Student: What is the target, and where does the antibody sit on it?

Tutor: It is a DUF86 domain-containing protein from the Patescibacteria group. The antibody Fv is modelled against a mostly helical site that has both hydrophobic and charged side chains.

Student: The target sequence is: MKKTDLVYVQDMIASINQIEKFLKETDFDGFVQDDRTQFAVFYALEVVGEAANKLSKEFRAENSQVPVREAVEMRNILIHGYDEIKLEIVWKTIYDHVFPLRKQLEEIAANIPLDQR

The starting Fv, numbered sequentially along each chain, is: VH: QVQLQQSGPRLVRPSQTLSLTCAISGDSVSKSLVLWSWIRQSPSRGLEWLGRTTGDENSSNDYAVSVKSRITVNPDTSRNQFTLQLNSVTPEDTALYYCARSEILFLSIESFHFQYWGQGTLVTVSS VL: QSALTQPASVSGSPGQSITISCTGTSSDVGNYKYVNWYQQHPDKAPKVLLYEVSRRASGVSSRFSGSKSGNTASLTISGLQAEDQADYHCSSYAKGNPQVFGGGTKLTVL

Predicted starting complex, target first:
């Protein structure tokens, strides 16, 4: 893992933390009715994918359990504006995939030896 | 491991309803971001996707245009299964029917491929 | 009636390479990289080989590879073996129809 990978890992964590903040005290029905929060969440998801795309081949090989390719493709889906994107699927993706991804990234960042930071 | 076990009649009369069941083990029909599909295969049309359900409460269903007016796919969480109902069948509905599982990962429709299949049920529609 | 066009049959000898084509339109294969390939032996359900044009499913031999150019995707099988004798189906994502399939190709290993 290169030292620059830690920067991108931390960028992903920060963006996921923003998503959690945007959705604080919001249920799915509230999310559907709130265009501003939807836009903020979509942008933050794109940032997660952009940072994931910058992760090195070494990082990806050492951490094959992390769904890096899938996070990158999520960004591509959001940018292309596919008509099949449903807010229900976005909501489920955040809770079932994106928040667990943050936990994996935090564990990786916490286990990096101090002399490699 | 996920396994899909199909059941249902092999002979259906024209104008009746074709009903098939797909029982799931190793997974839940209501699992988030999982799609449960029916696909059929015939010599004249090959493989043909018919429809799908997300399987959760207030499930979202999509159906192929060719059968949309006649098809229903229903999850059943209490029995951990999903069903196909195809109304008003004709001999052209004679086919080998499969149930299949796919999943959406990080919004990616690119992962929409069928990883797990049932064993297949040959259904003949004739008088 | 299949949305994607495949040759009805192809043949090859053990050890050779063969290629199976899958031709669609700009509304499916041409516009999306979400092309899949399935192998189906007699009396068995299809088994996914490749997805996203060229990505191998878990446990699939590196002898199977995929590519796409324009509206045509290709499955290449190198080092042909007797057990490769099967039907091969392609599929693609298409707007409004999440899965469209080719008509299938019967591969015979001579």
């Amino acid at each position: 893992m290169k030292k620059t990978d830690l920067v991108y890992v931390q960028d992903m964590i920060a963006s996921i933390n923003q998503i959690e903040k945007f959705l604080k005290e919001t249920d799915f029905d509230g999310f559907v009715q709130d265009d501003r929060t939807q836009f903020a969440v979509f942008y933050a998801l794109e940032v997660v994918g952009e940072a994931a795309n910058k992760l090195s081949k070494e990082f990806r090989a050492e951490n094959s359990q992390v769904p890096v390719r899938e996070a990158v493709e999520m960004r591509n889906i959001l940018i292309h504006g596919y008509d099949e994107i449903k807010l229900e699927i976005v909501w489920k993706t955040i809770y079932d995939h994106v928040f667990p991804l943050r936990k994996q990234l935090e564990e990786i960042a916490a286990n990096i030896p101090l002399d490699q930071r | 491991q996920v396994q899909l076990q199909q059941s249902g009649p092999r002979l259906v009369r024209p104008s009746q309803t074709l009903s098939l069941t797909c029982a799931i083990s190793g997974d839940s029909v209501s699992k988030s971001l999982v799609l449960w599909s029916w696909i059929r295969q015939s010599p004249s049309r090959g493989l043909e996707w018919l429809g799908r359900t997300t399987g959760d409460e207030n499930s979202s269903n999509d159906y192929a245009v060719s059968v949309k007016s006649r098809i229903t796919v229903n999850p059943d969480t209490s029995r951990n299964q999903f069903t196909l109902q195809l109304n008003s069948v004709t001999p052209e509905d004679t086919a080998l029917y499969y149930c299949a599982r796919s999943e959406i990962l990080f919004l990616s429709i690119e992962s929409f491929h069928f990883q797990y299949w049932g064993q297949g049920t040959l259904v003949t529609v004739s008088s | 009636q299949s949305a994607l066009t495949q040759p009805a049959s192809v043949s090859g000898s053990p050890g050779q390479s063969i290629t199976i084509s899958c031709t669609g339109t700009s509304s499916d294969v041409g516009n999306y990289k979400y092309v899949n390939w399935y192998q189906q032996h007699p009396d068995k359900a299809p088994k996914v080989l490749l997805y996203e044009v060229s990505r191998r499913a878990s446990g699939v031999s590196s002898r199977f590879s995929g590519s796409k150019s324009g509206n045509t995707a290709s499955l290449t099988i190198s080092g042909l073996q007797a057990e490769d004798q099967a039907d091969y189906h392609c599929s693609s994502y298409a707007k409004g129809n999440p899965q469209v399939f080719g008509g299938g190709t019967k591969l015979t290993v001579l």

How do the two meet at the start?

Tutor: Heavy-chain Phe106 and Leu107, in CDR-H3, lie against a largely hydrophobic patch that includes target Met74, Leu78, Ile89 and Val98. Elsewhere there are salt bridges, such as heavy-chain Asp56 with target Lys92 and light-chain Lys33 with target Glu73. All structures and binding changes here are computed from modelled interfaces, and none is measured. Each candidate is compared with the parent, meaning the best design so far.

Student: What does heavy-chain I109F do?

Tutor: Predicted affinity is lower, so the parent stays. Heavy-chain Ile109, in CDR-H3, only grazes target Glu84. With phenylalanine there, the complex cannot be modelled reliably, which leaves no new contacts to compare. The ring may be too bulky for this part of the loop, but that is a guess.

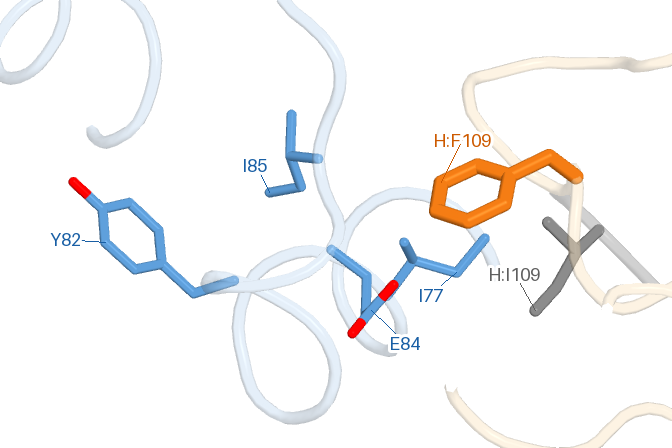
Heavy-chain I109F, with the old side chain in gray, the new one in orange, and target Ile77, Tyr82, Glu84 and Ile85 in blue. Here and below, any dashes link polar atoms that lie close in one sampled model; only those that persist from model to model count as bonds in the text.

Student: And heavy-chain L107F, in the same loop?

Tutor: It also lowers predicted affinity and is dropped. The leucine nestles among target Met74, Leu78, Ile89, Val90 and Thr93, while the phenylalanine candidate has no dependable placement. Both side chains are hydrophobic, so shape is the likelier problem: a flat, rigid ring fills space differently from a branched leucine.

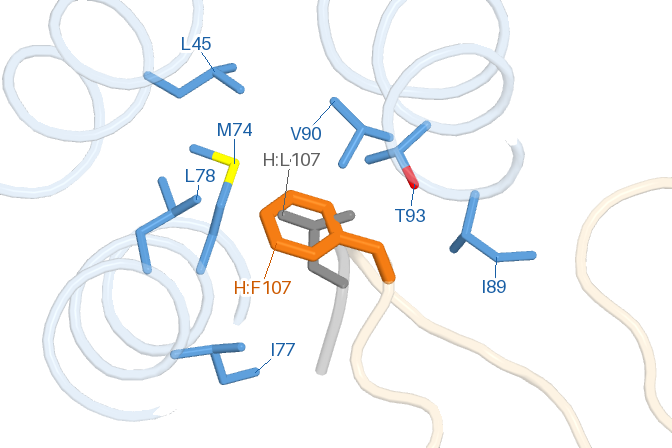
Heavy-chain L107F among target Met74, Leu78, Ile89, Val90 and Thr93.

Student: How does heavy-chain E110R fare?

Tutor: Predicted affinity is much higher, and this candidate becomes the parent. The CDR-H3 glutamate hardly reaches target Ile77, whereas arginine rests against it and forms a salt bridge with target Glu84. Arginine seems to suit both neighbours, offering a hydrocarbon stem to one and a positive tip to the other.

CDR-H2 changes too. Heavy-chain Asn58 meets target Phe28, heavy-chain Ser60 hydrogen-bonds to target Glu88, and heavy-chain Asp56 no longer sits close to that glutamate's like charge. Some of the gain may come from there.

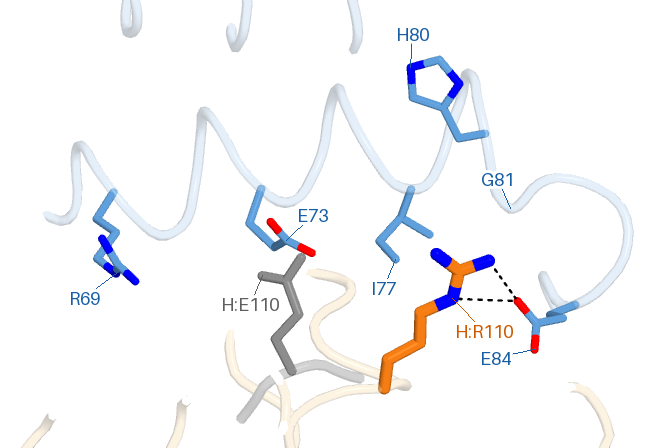
Heavy-chain E110R with target Ile77, His80, Gly81 and Glu84.

Student: What happens with heavy-chain L107F on this new parent?

Tutor: Again predicted affinity is lower, and leucine stays. This time the contacts can be compared. The ring touches the same target residues as the leucine, now including Ile77, and the backbone gains a hydrogen bond to target Thr93. Heavy-chain Phe106 also picks up target Ala71. These contacts do not explain the loss, though the ring may crowd a space that leucine already fills.

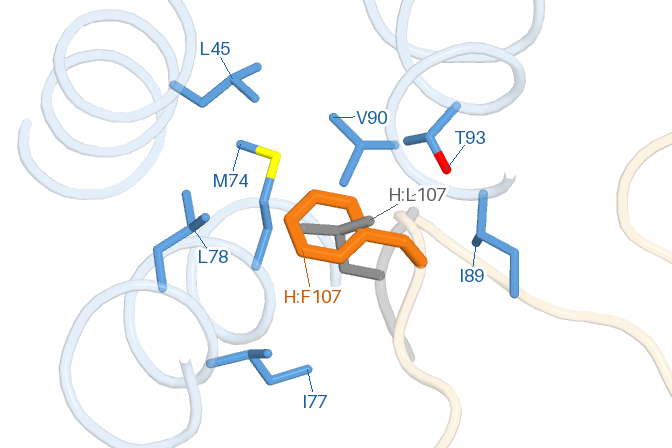
Heavy-chain L107F with target Leu45, Met74, Ile77, Leu78 and Thr93.

Student: What about light-chain R55E?

Tutor: Predicted affinity is about the same, so the parent is kept. Light-chain Arg55, in CDR-L2, lies against target Arg69 although both are positive. Glutamate keeps that contact and turns it into a salt bridge. However, light-chain Glu52 ends up near the like charge of target Glu73, and heavy-chain Ser60 loses its hydrogen bond to target Glu88. These changes may cancel, or water may screen the charges enough that the new pair is worth little.

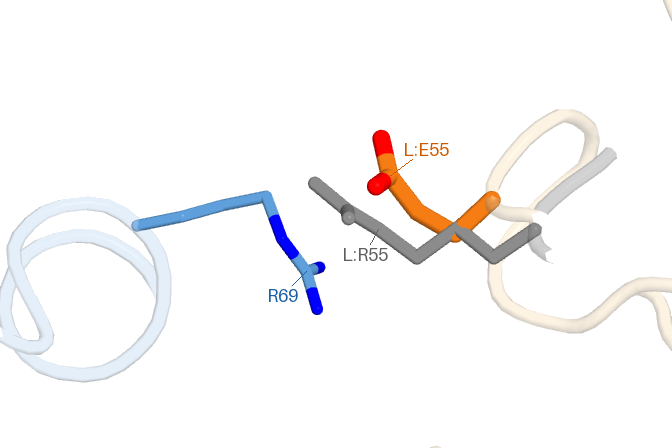
Light-chain R55E beside target Arg69.

Student: How does heavy-chain L33E compare with the parent?

Tutor: Its predicted affinity is far lower, and it is set aside. Heavy-chain Leu33, in CDR-H1, leans on target Ile89, Lys92, Asp96 and His97. The glutamate candidate gives no trustworthy structure. Pairing with target Lys92 might look possible, but the substitution probably gives up hydrophobic contact while bringing a negative charge close to target Asp96.

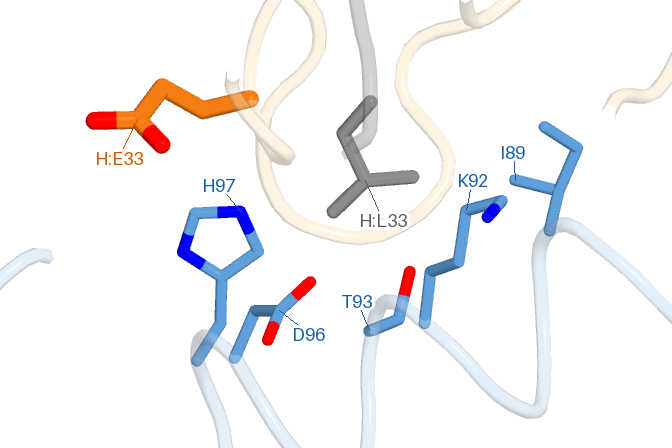
Heavy-chain L33E with target Ile89, Lys92, Thr93, Asp96 and His97.

Student: What comes of heavy-chain L107T?

Tutor: A much lower predicted affinity, so the parent stands. The leucine reaches across target Met74, Ile77, Leu78, Ile89, Val90 and Thr93, and with threonine the binding arrangement becomes uncertain. Threonine is shorter and carries a hydroxyl, so it probably underfills this pocket and puts a polar group in greasy surroundings.

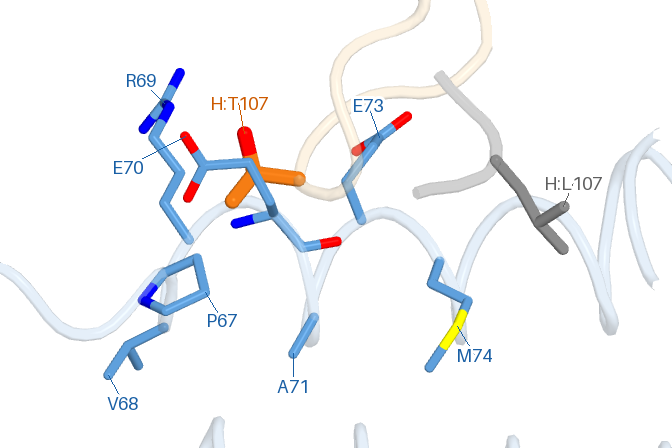
Heavy-chain L107T laid onto the parent's pose, with target Pro67, Glu70, Ala71, Glu73 and Met74.

Student: And heavy-chain I104K?

Tutor: That candidate is far lower in predicted affinity and is not kept. Heavy-chain Ile104, in CDR-H3, makes a hydrophobic contact with target Ile89. No reliable model shows where the lysine goes. A likely cost is stripping water from its charged end next to a side chain that offers nothing to pair with.

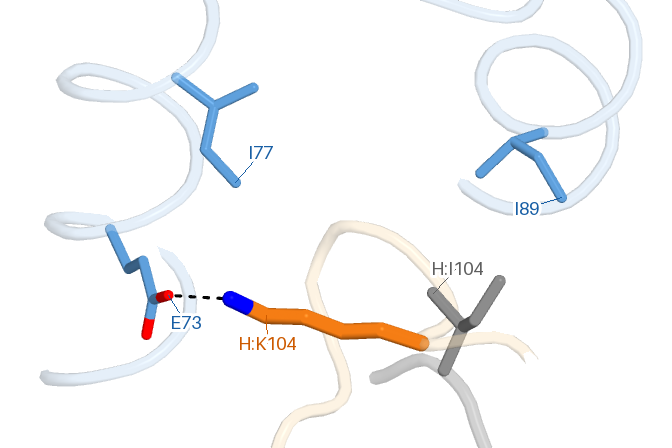
Heavy-chain I104K with target Glu73, Ile77 and Ile89.

Student: What is the effect of heavy-chain R110N?

Tutor: Predicted affinity is lower, and arginine is retained. Asparagine still reaches target Glu84, but with a hydrogen bond in place of the salt bridge, and the contact with target Ile77 disappears. Heavy-chain Asn58 and Ser60 also let go of target Phe28 and Glu88, respectively. Taken with the original glutamate, this suggests that the position benefits from both length and positive charge.

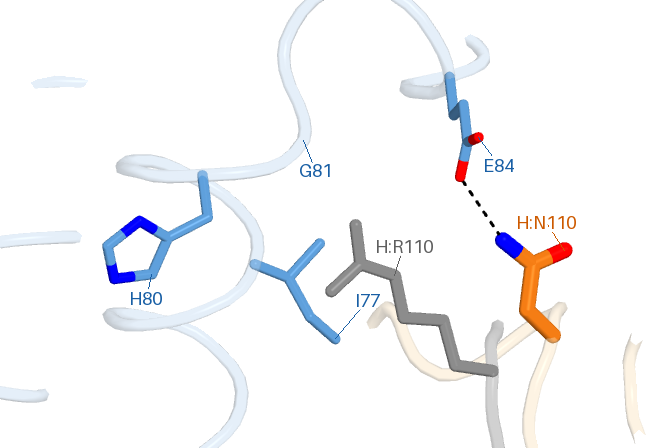
Heavy-chain R110N with target Ile77, His80, Gly81 and Glu84.

Student: Where does light-chain R55K come out?

Tutor: Lower than the parent in predicted affinity, so it is dropped. Like arginine, lysine lies against target Arg69 with the positive charges close together. Away from the substitution, heavy-chain Ile109 loses touch with target Ile77. The local contacts do not account for the result, and charge alone cannot either, since glutamate does about as well as arginine.

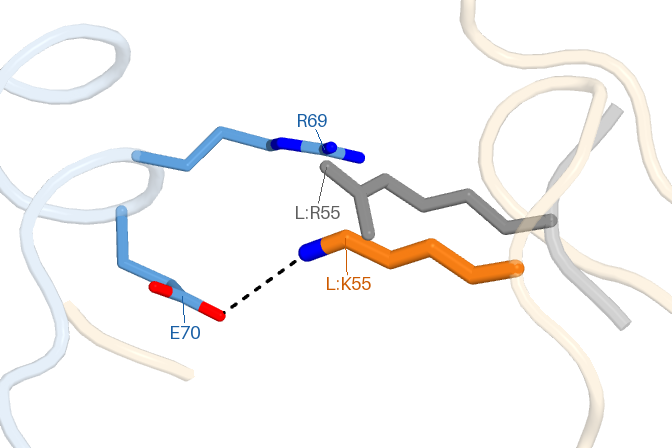
Light-chain R55K beside target Arg69 and Glu70.

Student: What does heavy-chain S108N do?

Tutor: It gives a much higher predicted affinity and is carried forward. The CDR-H3 serine has no consistent contact with the target, while the longer asparagine reaches target Ile77. Next door, the backbone of heavy-chain Leu107 gains a hydrogen bond to target Thr93. Packing is lost between heavy-chain Ile109 and target Ile77, and between light-chain Tyr34 and target Glu73. Asparagine may help seat the loop, although these modest exchanges only partly explain so large a gain.

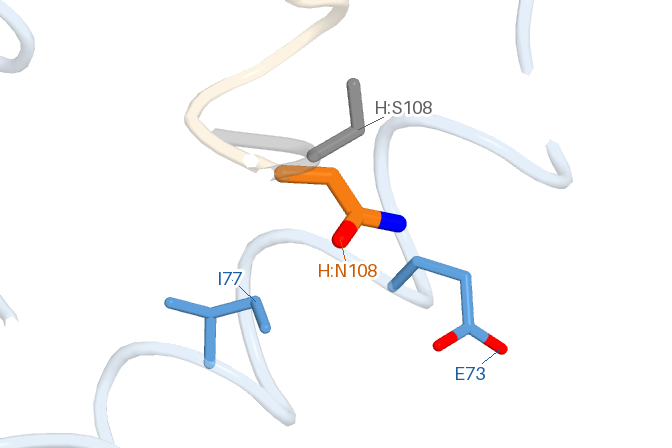
Heavy-chain S108N with target Glu73 and Ile77.

Student: How about heavy-chain T54L?

Tutor: Predicted affinity is higher, making this the new parent. The threonine, in CDR-H2, does not steadily engage the target, but leucine extends to target Ile89. Nearby, heavy-chain Ser59 gains a hydrogen bond to target Glu88, and heavy-chain Ser60 gains a backbone hydrogen bond with target Lys86. Heavy-chain Arg52 is also no longer close to that lysine's like charge. The leucine plausibly extends the hydrophobic cover around target Ile89.

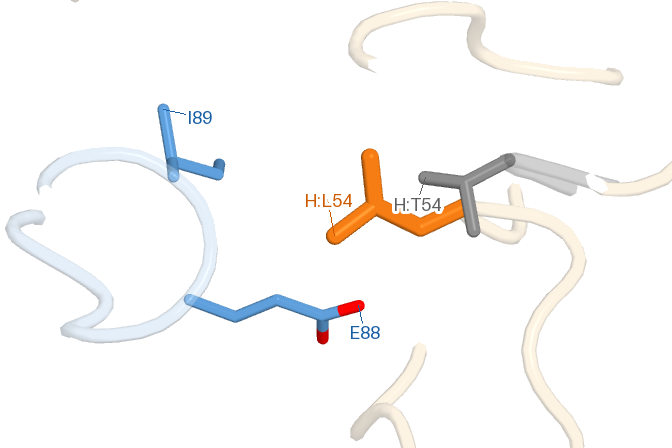
Heavy-chain T54L with target Glu88 and Ile89.

Student: What happens with heavy-chain L105P?

Tutor: The candidate has lower predicted affinity, and the parent is unchanged. The CDR-H3 leucine rests on target His97, whereas proline only brushes target Glu70. Heavy-chain Phe106 trades its backbone hydrogen bond with target His97 for one with target Thr93. Heavy-chain Leu33 also loses target Asp96, and heavy-chain Ser60 loses its backbone bond with target Lys86. Proline restricts the backbone, so it may reshape the loop as well as removing a useful contact.

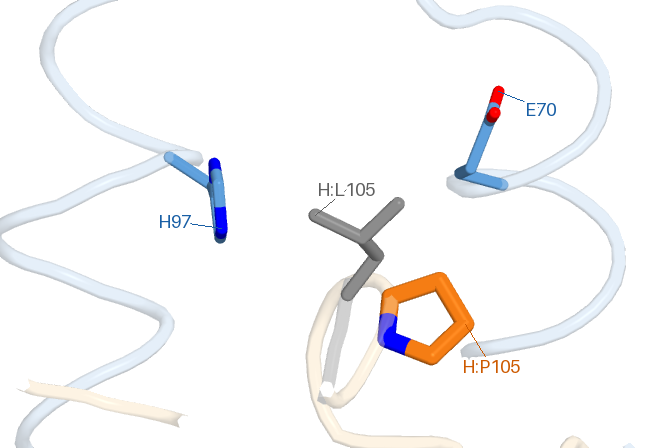
Heavy-chain L105P with target Glu70 and His97.

Student: And heavy-chain L107W?

Tutor: Predicted affinity is far lower, so leucine remains. Tryptophan keeps the leucine's contacts and adds target Leu45 and Ile77. But heavy-chain Phe106 loses its backbone hydrogen bond to target His97, and heavy-chain Ile109 parts from target Glu84. The large ring may fit only by displacing the rest of the loop. With phenylalanine and threonine also behind leucine, this pocket appears selective for size and shape.

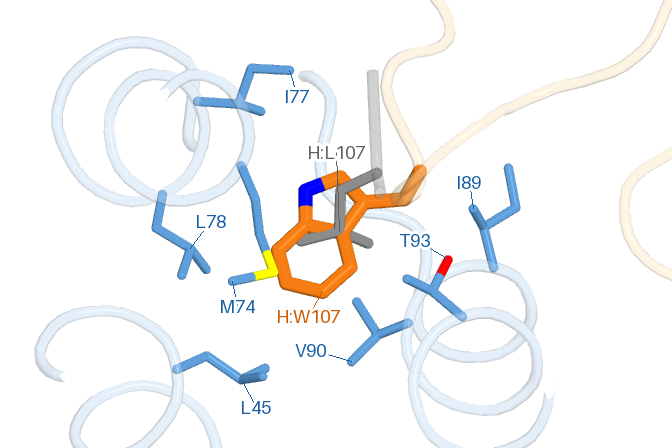
Heavy-chain L107W among target Leu45, Met74, Ile77, Leu78, Ile89 and Thr93.

Student: Which design is best overall?

Tutor: The one carrying heavy-chain E110R, S108N and T54L. Its predicted affinity is much higher than that of the starting Fv, and its interface is modelled with confidence.

Its sequence is: VH: QVQLQQSGPRLVRPSQTLSLTCAISGDSVSKSLVLWSWIRQSPSRGLEWLGRTLGDENSSNDYAVSVKSRITVNPDTSRNQFTLQLNSVTPEDTALYYCARSEILFLNIRSFHFQYWGQGTLVTVSS VL: QSALTQPASVSGSPGQSITISCTGTSSDVGNYKYVNWYQQHPDKAPKVLLYEVSRRASGVSSRFSGSKSGNTASLTISGLQAEDQADYHCSSYAKGNPQVFGGGTKLTVL

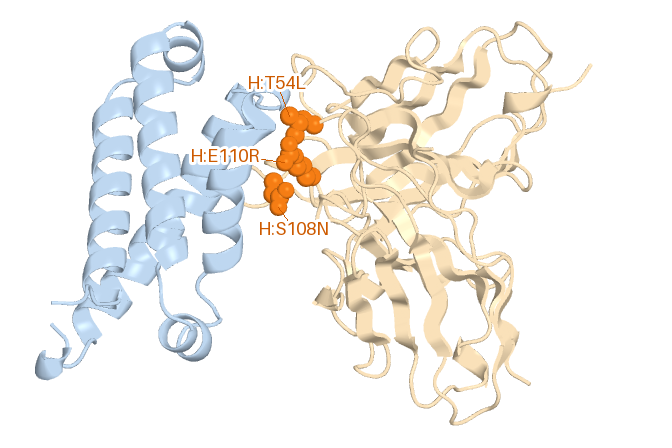
The whole final complex, with the target in pale blue, the Fv in pale orange, and the side chains that differ from the start as orange spheres.

Student: So what does this target want from a binder?

Tutor: The predictions favor a hydrophobic core with a close fit. Heavy-chain Leu107 fills the pocket around target Met74, Leu78 and Val90. Heavy-chain Phe106 makes broad contact beside it, though no candidate tests that residue. Aliphatic side chains at heavy-chain positions 33, 54 and 104 gather around target Ile89, and heavy-chain Leu105 covers target His97.

Around that core, they favor asparagine at heavy-chain position 108 and arginine at 110, where a long, positive side chain can meet target Ile77 and Glu84. The best design also has salt bridges from the heavy chain to target Lys86 and Lys92, and from the light chain to target Arg69, Glu73 and Asp83. Light-chain position 55 does about equally well with arginine or glutamate, and less well with lysine.

In the heavy chain, the predictions disfavor aromatic rings or threonine at 107, glutamate at 33, lysine at 104 and proline at 105. An added contact or a better charge match does not by itself raise predicted affinity, so each substitution has to be judged by how the whole interface responds.